# Designing a minibinder against HARBI1

The target is the putative nuclease HARBI1 from Pteriomorphia, or possibly one domain of it.

Target sequence: MAALFIFDIVNRRALRRDRVFRDRTDDLDFLNDDQLIARYRFPRQSILDLTDTLRDAIERPSNRSKAIPPHIQNPEHQVPKRGRRTEEDKAKIFEISSFPNVLGAIDGTLIPIQGMSGDDEPNYVCRKQYHAINVQAICDAELKFTNTVVKWPGATHDAFILANSNIPTIMEGQNGWLLGDSGYGLKKWLMTPLLNPNSQKEIAYNKSHCKTRNTVERAFGVLKARFRCLHKTGGSLQFNPPKCCKLIGACFRLHNKACSDGLPVPEDEDIQELAHHNIINDDQPNNEANAIRRRLIQRF

Starting binder: GAREIFDFLLGTAQELAANFDPDSQRDKDQLAGAFYILVAFWGRNDKKLTDKQNDEFFDFLDYYLENPGWLLDQ

Co-folded model of the target and the binder:
Amino acid sequence: MAALFIFDIVNRRALRRDRVFRDRTDDLDFLNDDQLIARYRFPRQSILDLTDTLRDAIERPSNRSKAIPPHIQNPEHQVPKRGRRTEEDKAKIFEISSFPNVLGAIDGTLIPIQGMSGDDEPNYVCRKQYHAINVQAICDAELKFTNTVVKWPGATHDAFILANSNIPTIMEGQNGWLLGDSGYGLKKWLMTPLLNPNSQKEIAYNKSHCKTRNTVERAFGVLKARFRCLHKTGGSLQFNPPKCCKLIGACFRLHNKACSDGLPVPEDEDIQELAHHNIINDDQPNNEANAIRRRLIQRF
Amino acid sequence: GAREIFDFLLGTAQELAANFDPDSQRDKDQLAGAFYILVAFWGRNDKKLTDKQNDEFFDFLDYYLENPGWLLDQ
Repeated sequence: MAALFIFDIVNRRALRRDRVFRDRTDDLDFLNDDQLIARYRFPRQSILDLTDTLRDAIERPSNRSKAIPPHIQNPEHQVPKRGRRTEEDKAKIFEISSFPNVLGAIDGTLIPIQGMSGDDEPNYVCRKQYHAINVQAICDAELKFTNTVVKWPGATHDAFILANSNIPTIMEGQNGWLLGDSGYGLKKWLMTPLLNPNSQKEIAYNKSHCKTRNTVERAFGVLKARFRCLHKTGGSLQFNPPKCCKLIGACFRLHNKACSDGLPVPEDEDIQELAHHNIINDDQPNNEANAIRRRLIQRF
Repeated sequence: GAREIFDFLLGTAQELAANFDPDSQRDKDQLAGAFYILVAFWGRNDKKLTDKQNDEFFDFLDYYLENPGWLLDQ
């Protein structure tokens, strides 16, 4: 019964039917359970085959018999970069809270791992006083991750991860900006909130910035609701950092697939990530970046 | 129990990967679904599994990630 319970939570009709039913009311009056499952582009036969085989395995003990292929090839990561898709992303993000020319929201998230011994141990202790990996990600309006960096210990500051990633090079070639919190330095391609907004336009800018950037915090919440091993309440990952990074990377990719397929998130989970409080970045202001932000504020 | 369910989910994913036809969208969708279910189940139950089962999980994870992640990146 545990296998059927897991299929019911993740893939089965009760959660997906209720969400699909509400999202597609003009179509749902005529769809049965099988049509709703197929609508999500999850392979219907694969789901049904897994369900049937799980029932058989519960009644008869199964045995693993498959060989693991002996060789491992390079994992890959993706950096999207296209003119037409870029303009579509900006338009969808503008619909959130009228923040113009946004290519994505950037933040870090902490993935709890087991403690270790050795000279590297302090690098993994995050500001919340547990061992973690600090994962940088960029998300779009659909809560899909368009870029991830999964390799830095939990004590690593978000701004340092950004500076040592491919993002500065990519963004120099783009027309637009990311939204980041005050832990990042203001750049021509990275808009941060004002520390002390005074005018109505400055307050509106910060409000729109906060609402728009919240998409990345929500995306992390959804990710961790799908894969509870990534959340503090799911316990820490009991593996070495390289294994943890591989798992984390897979979870990000599976999350994107699930989003594209319209797969629902379990309703009984807290899907909001707590705000990732960063040290305020006090780097020397860039005059051009400040001018861009001042002009942008006038549009609010 | 959790150990028996894991062995079934892993074995199913391994079988789908071994018989995979890269030109078949059905095979792509089946493997992606099986892999999602395996990882989601593992993520809730990893502490109930044996060390051997967790080693097997990471071996399959390495295989899936090392064979061009085209199933995940579509």

Every structure and binding outcome here is computed, not measured.

## The outer positions of helix 3

Trial 1 makes E56Q and Y63E in the starting binder, our first template. Basically, the pair pushes predicted binding downward. Position 56 has no lasting target contact in either form, and Y63 only grazes the target's I72, which E63 leaves. The pose shifts and binder F8 comes off target L54, but the local contacts explain little.

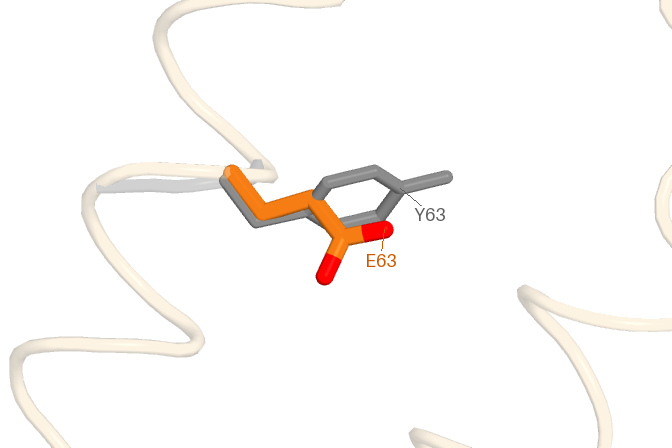
Y63E, with the old side chain in gray and the new in orange; target residues, blue in these close-ups, are too distant to appear here. Dashes in these pictures mark polar contacts in a single prediction; the text follows the consensus of the predictions, so the two can differ.

Trial 2 combines F60W, Y63A and E66I. The computed verdict is an impaired binder. I66 gains a contact with target K246, while W60 and A63 stay clear of the target. Meanwhile, binder L61 and D62 stop packing against that lysine and F35 leaves target L254, so the exchange may cost more than it brings.

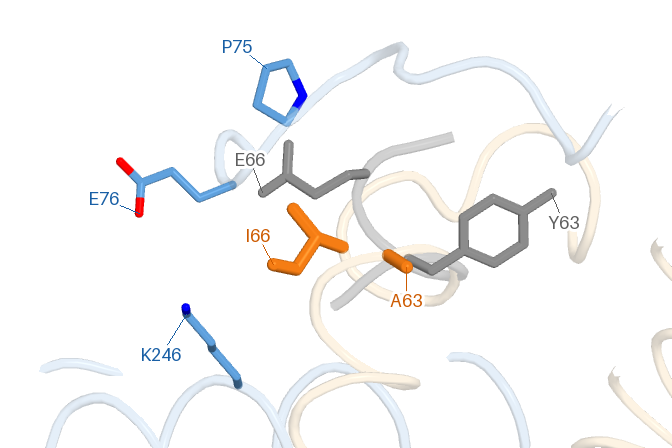
E66I and Y63A, with target P75, E76 and K246.

## Helix 1 and its neighbors

Trial 3 introduces F8L, T12I and E15F, which are predicted to stabilize the complex. In a shifted pose, position 8 moves from target L54 to F30 and L31. I12 covers target L50 and L54, where threonine reached only L50, and F15 meets target A57, where glutamate had no partner. A more hydrophobic helix face plausibly suits these nonpolar residues, though no single mutation can take the credit. This variant becomes the template.

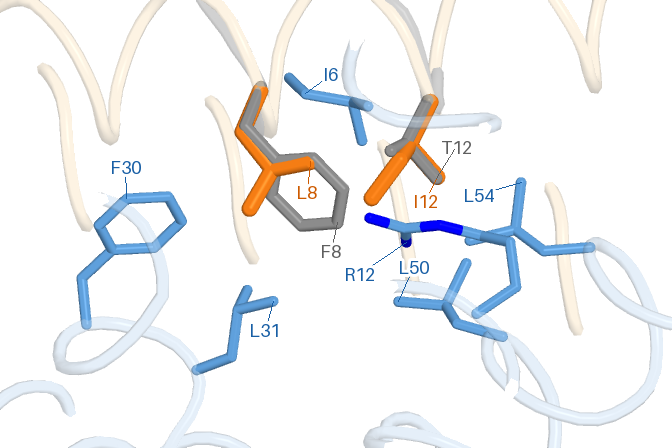
F8L and T12I among target residues including F30, L31, L50 and L54.

Trial 4 makes L8V, F35I and R44Y. If tested, it is expected to come out far behind the template. Before the change, L8 rests on target F30 and L31, F35 rests on target L254, and R44 lies against target Y40 and R228 while hydrogen bonding to the A225 backbone. Smaller, beta-branched residues at 8 and 35 may fit poorly, but the variant has no reliable pose to check.

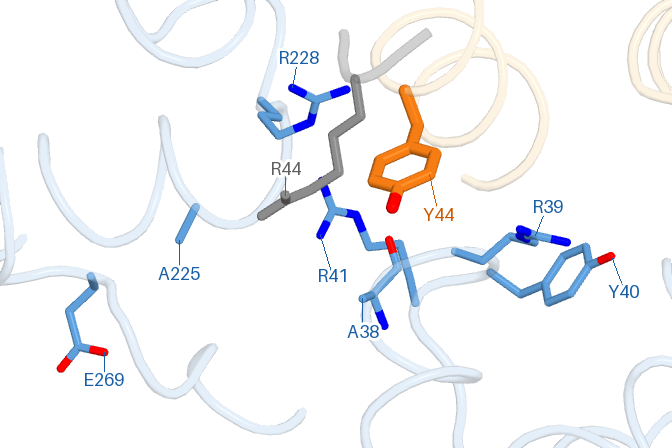
R44Y, with target residues including Y40, A225, R228 and E269.

Trial 5 pairs D7L with F20L, in the loop after helix 1. Basically, they push predicted binding sharply downward. Neither original residue holds a steady contact with the target, and the variant cannot be placed with confidence, so the contacts leave this drop unexplained.

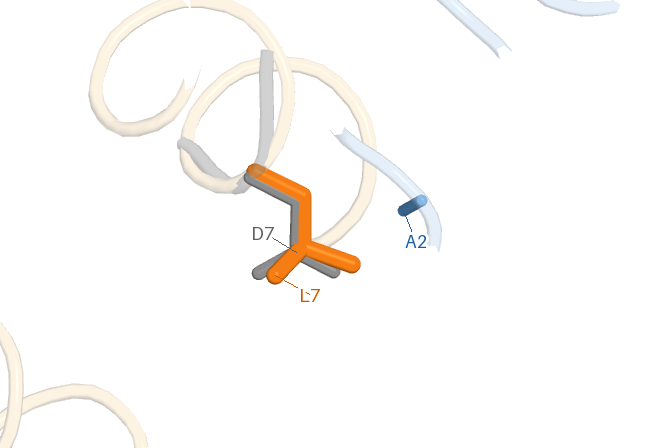
D7L overlaid on the template's pose, near target A2.

## Along helix 2

Trial 6 brings A32L, Y36E and F58L. The predicted verdict is a severely impaired binder. In the template, A32 skims target K257, Y36 nestles among target R226, F227, L254, A258 and L263, and F58 lies on target F239 and K243. No trustworthy pose emerges for the variant. Burying a charge in the largely hydrophobic site around 36 is one likely cost, and losing the ring at 58 may be another.

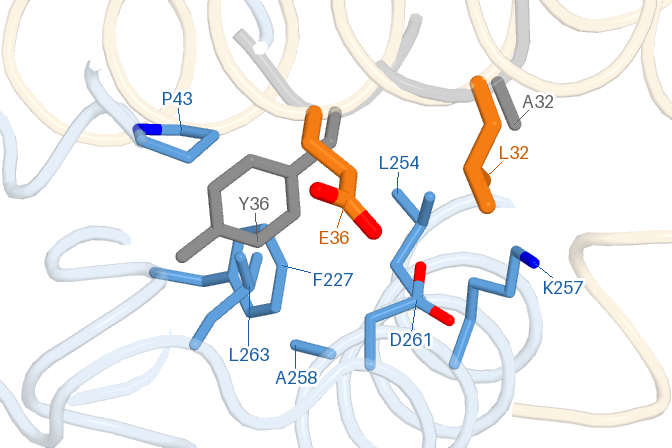
Y36E and A32L overlaid on the template's pose, with target F227, L254, K257, A258 and L263.

Trial 7 makes Q30N and A40G, which are computed to destabilize the complex greatly. Q30 had hydrogen bonded to target T53 and the D49 backbone, and A40 had touched target F42 and F227. Where the variant sits is uncertain. Asparagine has less reach, while glycine removes a packing methyl group and tends to loosen helices, so either could contribute.

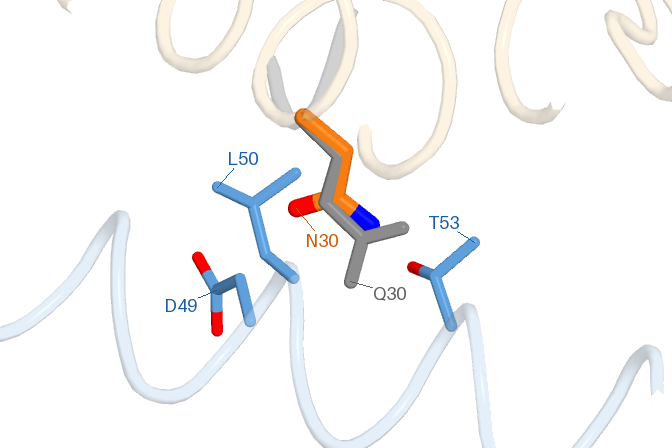
Q30N overlaid on the template's pose, beside target D49, L50 and T53.

Trial 8 combines G43S, D46F and K47R. By prediction, it should come out ahead of the template. S43 keeps glycine's backbone hydrogen bond with target C229, adds one to the R228 backbone, and fits against F227 and C229. Where D46 only brushed target F239, F46 settles onto it and C229. R47 retains lysine's contacts with target G235 and S236 but drops the bond to G234. Fuller packing probably helps, even as binder Q30 lets go of target D49. All three mutations enter the template.

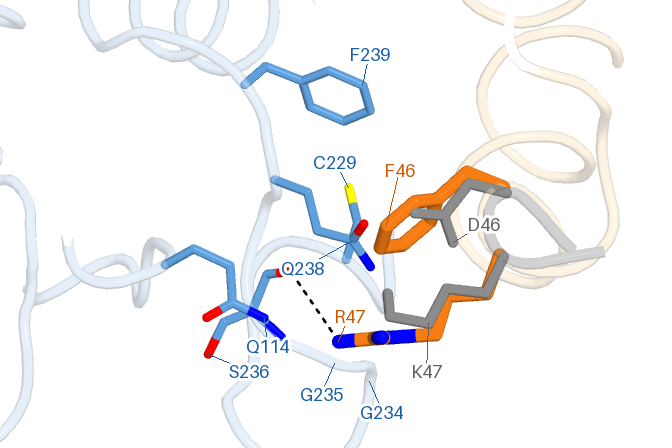
K47R and D46F, with target residues including C229, G235, S236 and F239.

## Across the three helices

Trial 9 makes A32Q, F58A and D62S. Basically, these push modelled binding far downward. Q32 stays on target K257. A58 still reaches target F239 but loses K243, and S62 gives up the salt bridge to target K246, which binder E66 takes over. Binder F46 also slips off target F239, suggesting that the ring at 58 may support the surrounding packing.

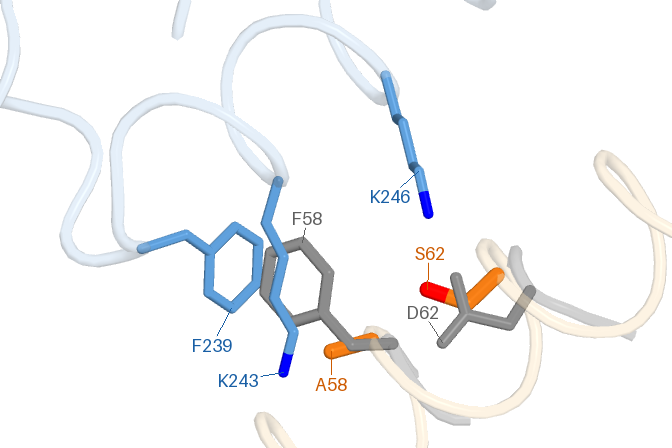
F58A and D62S, with target F239, K243 and K246.

Trial 10 tries Q30D and F41H. The computed verdict is an equivalent binder, so the template stays. Position 30 now lacks a steady partner with either residue, and H41 loses phenylalanine's contact with target Y40. That contact appears dispensable.

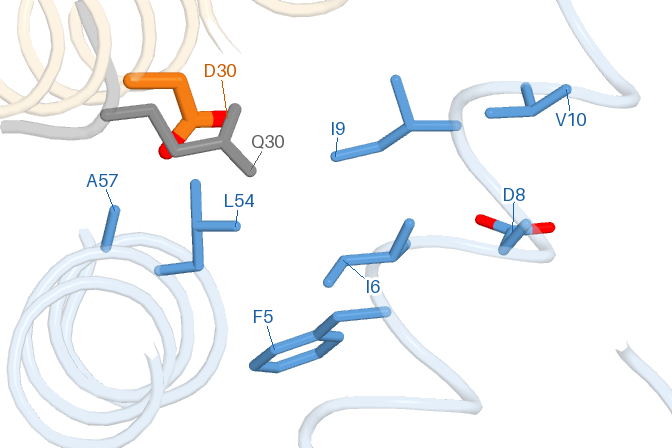
Q30D, with target residues including I6, I9, L54 and A57.

Trial 11 introduces F15K, N19S and Y36I, which leave the predicted stability of the complex about unchanged and are not kept. F15, by now against target R13, becomes a lysine near the similarly charged target R17, and position 19 stays marginal. I36 loses target F227 and the hydrogen bond to R226, but keeps L254, A258 and L263 and adds K257. Set beside Y36E, this suggests that hydrophobic bulk matters more here than the hydroxyl.

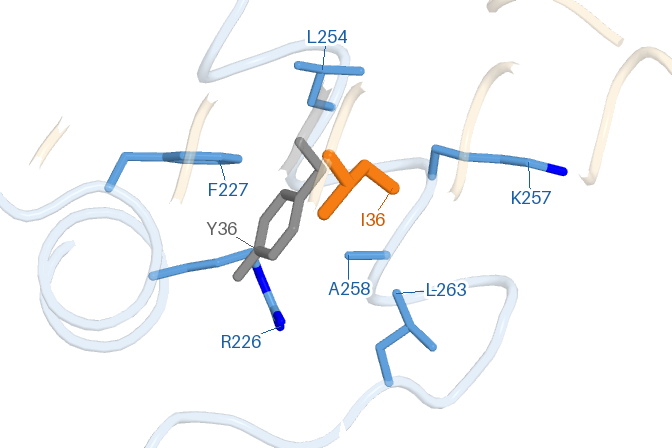
Y36I among target R226, F227, L254, K257, A258 and L263.

## Helix 3 and the target's basic residues

Trial 12 makes D62K and E66S. If tested, it is expected to fall behind the template. K62 loses the salt bridge to target K246, and S66 loses a glancing contact with target I72. Removing both acids near a lysine probably weakens the attraction, although binder L72 also leaves target R253 and L254.

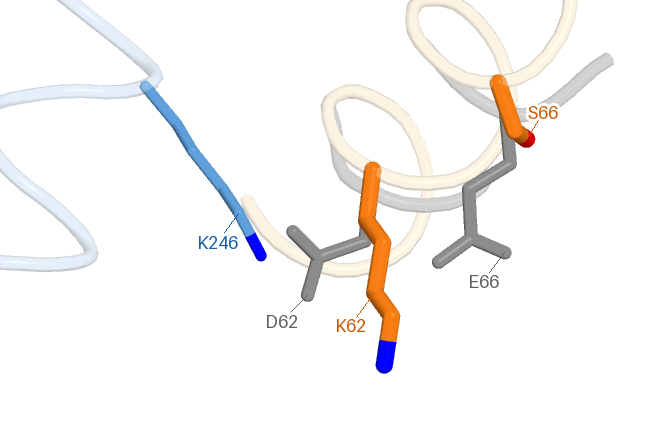
E66S and D62K near target K246.

Trial 13 combines N19S, N54E and D73Y. Basically, they drive predicted binding steeply downward. S19 remains peripheral, E54 touches target F239 as asparagine did, and Y73 abandons the salt bridge to target R253. Since N19S also appears in the neutral trial 11, the lost bridge or the new charge against an aromatic ring seems the likelier cause.

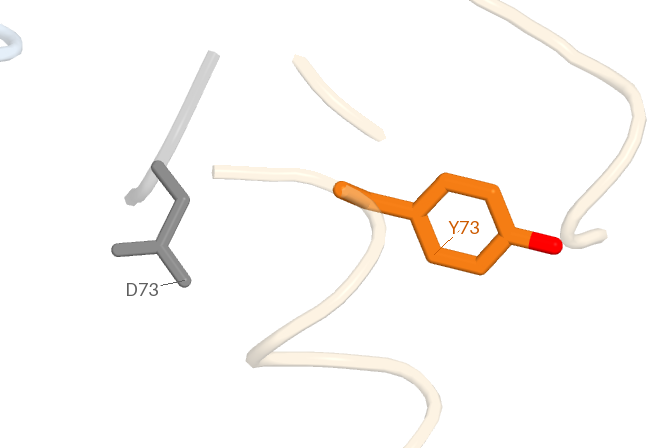
D73Y, with no target residue near enough to show.

## Around target C229 and F239

Trial 14 pairs S43F with F58V. The predicted verdict is a heavily impaired binder. F43 loses the hydrogen bonds to the target's R228 and C229 backbone and, in a different pose, lodges among target F30, F227, L247, C251 and L254. V58 leaves target F239 and K243 and hardly reaches K246. The new ring may be too bulky for the original fit, and position 58 has again been trimmed.

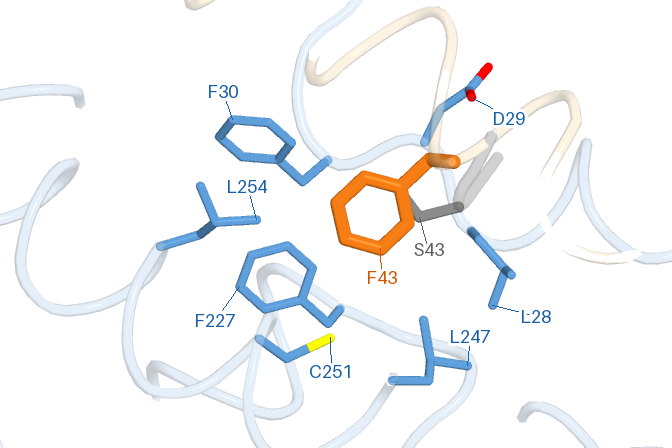
S43F among target residues including F30, F227, L247, C251 and L254.

Trial 15 makes W42F and P68F, which are predicted to stabilize the complex. Binder F42 keeps tryptophan's contacts with target F239 and L247 but releases C229 and L237. Binder F46 picks up L237, and D55 forms a salt bridge with target K243. F68 has no steady partner, where proline grazed target I72. The smaller ring at 42 may let its neighbors settle, or removing proline may steady helix 3. Both mutations join the template.

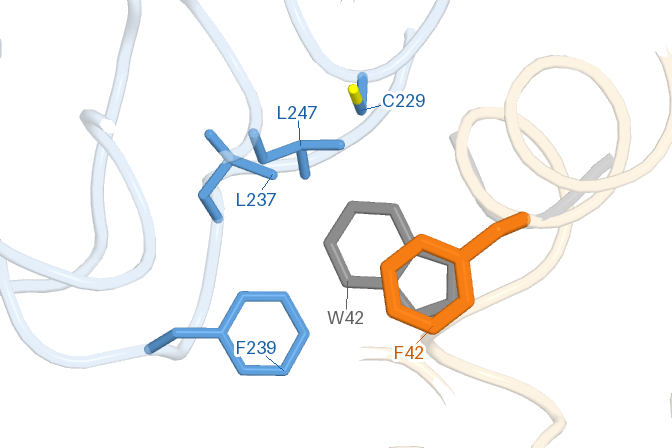
W42F, with target C229, L237, F239 and L247.

Trial 16 brings N54L, E66S and F68I. It is expected to come out level with the template, which is retained. L54 touches target F239 just as asparagine did, S66 loses a faint contact with target Q73, and position 68 stays unengaged. Binder R44 and D55 lose their salt bridges to target E269 and K243 with no evident net cost.

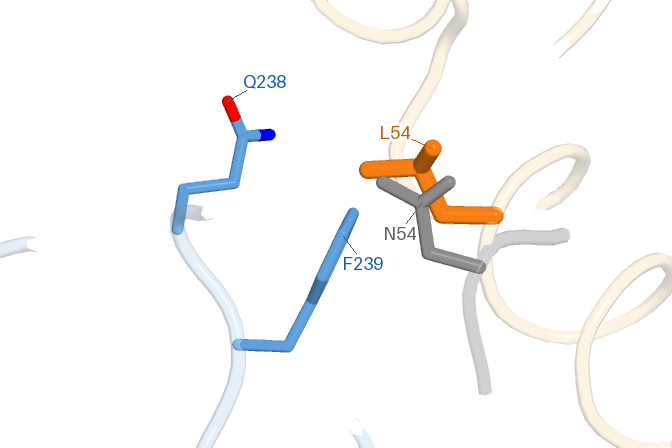
N54L beside target Q238 and F239.

## What this target asks of a binder

The best design comes from trial 15 and is predicted to bind far better than the start. It carries F8L, T12I, E15F, W42F, G43S, D46F, K47R and P68F.

Final binder: GAREIFDLLLGIAQFLAANFDPDSQRDKDQLAGAFYILVAFFSRNFRKLTDKQNDEFFDFLDYYLENFGWLLDQ

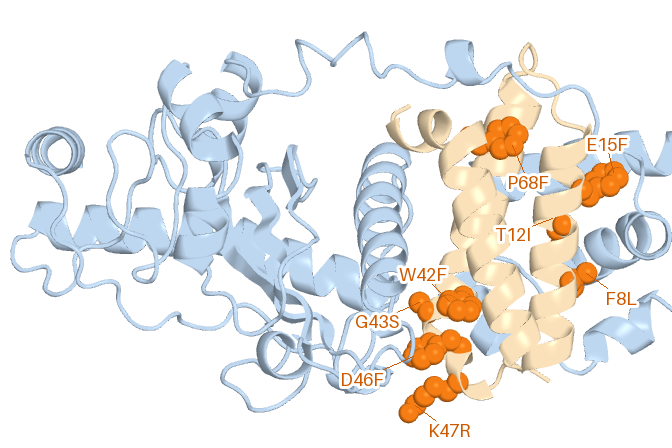
The final complex, with the target pale blue, the binder pale orange and the changed side chains as orange spheres.

Every trial changes several residues, so preferences at single positions are inferences. The predictions favor a broad hydrophobic face: binder I12 on target L50 and L54; binder F35, Y36, V39 and A40 around target F227 and L254; and phenylalanines at binder 42, 46 and 58 around target F239. Isoleucine appears acceptable at 36. Position 43 seems to need a small residue, such as serine, that can hydrogen bond with the target backbone. Acids at binder 62 and 73 complement target K246 and R253.

The predictions disfavor variants that put glutamate at binder 36 or 54, glycine at 40 or a bulky ring at 43, as well as those that shrink F58 or remove the acids at 62 or 73.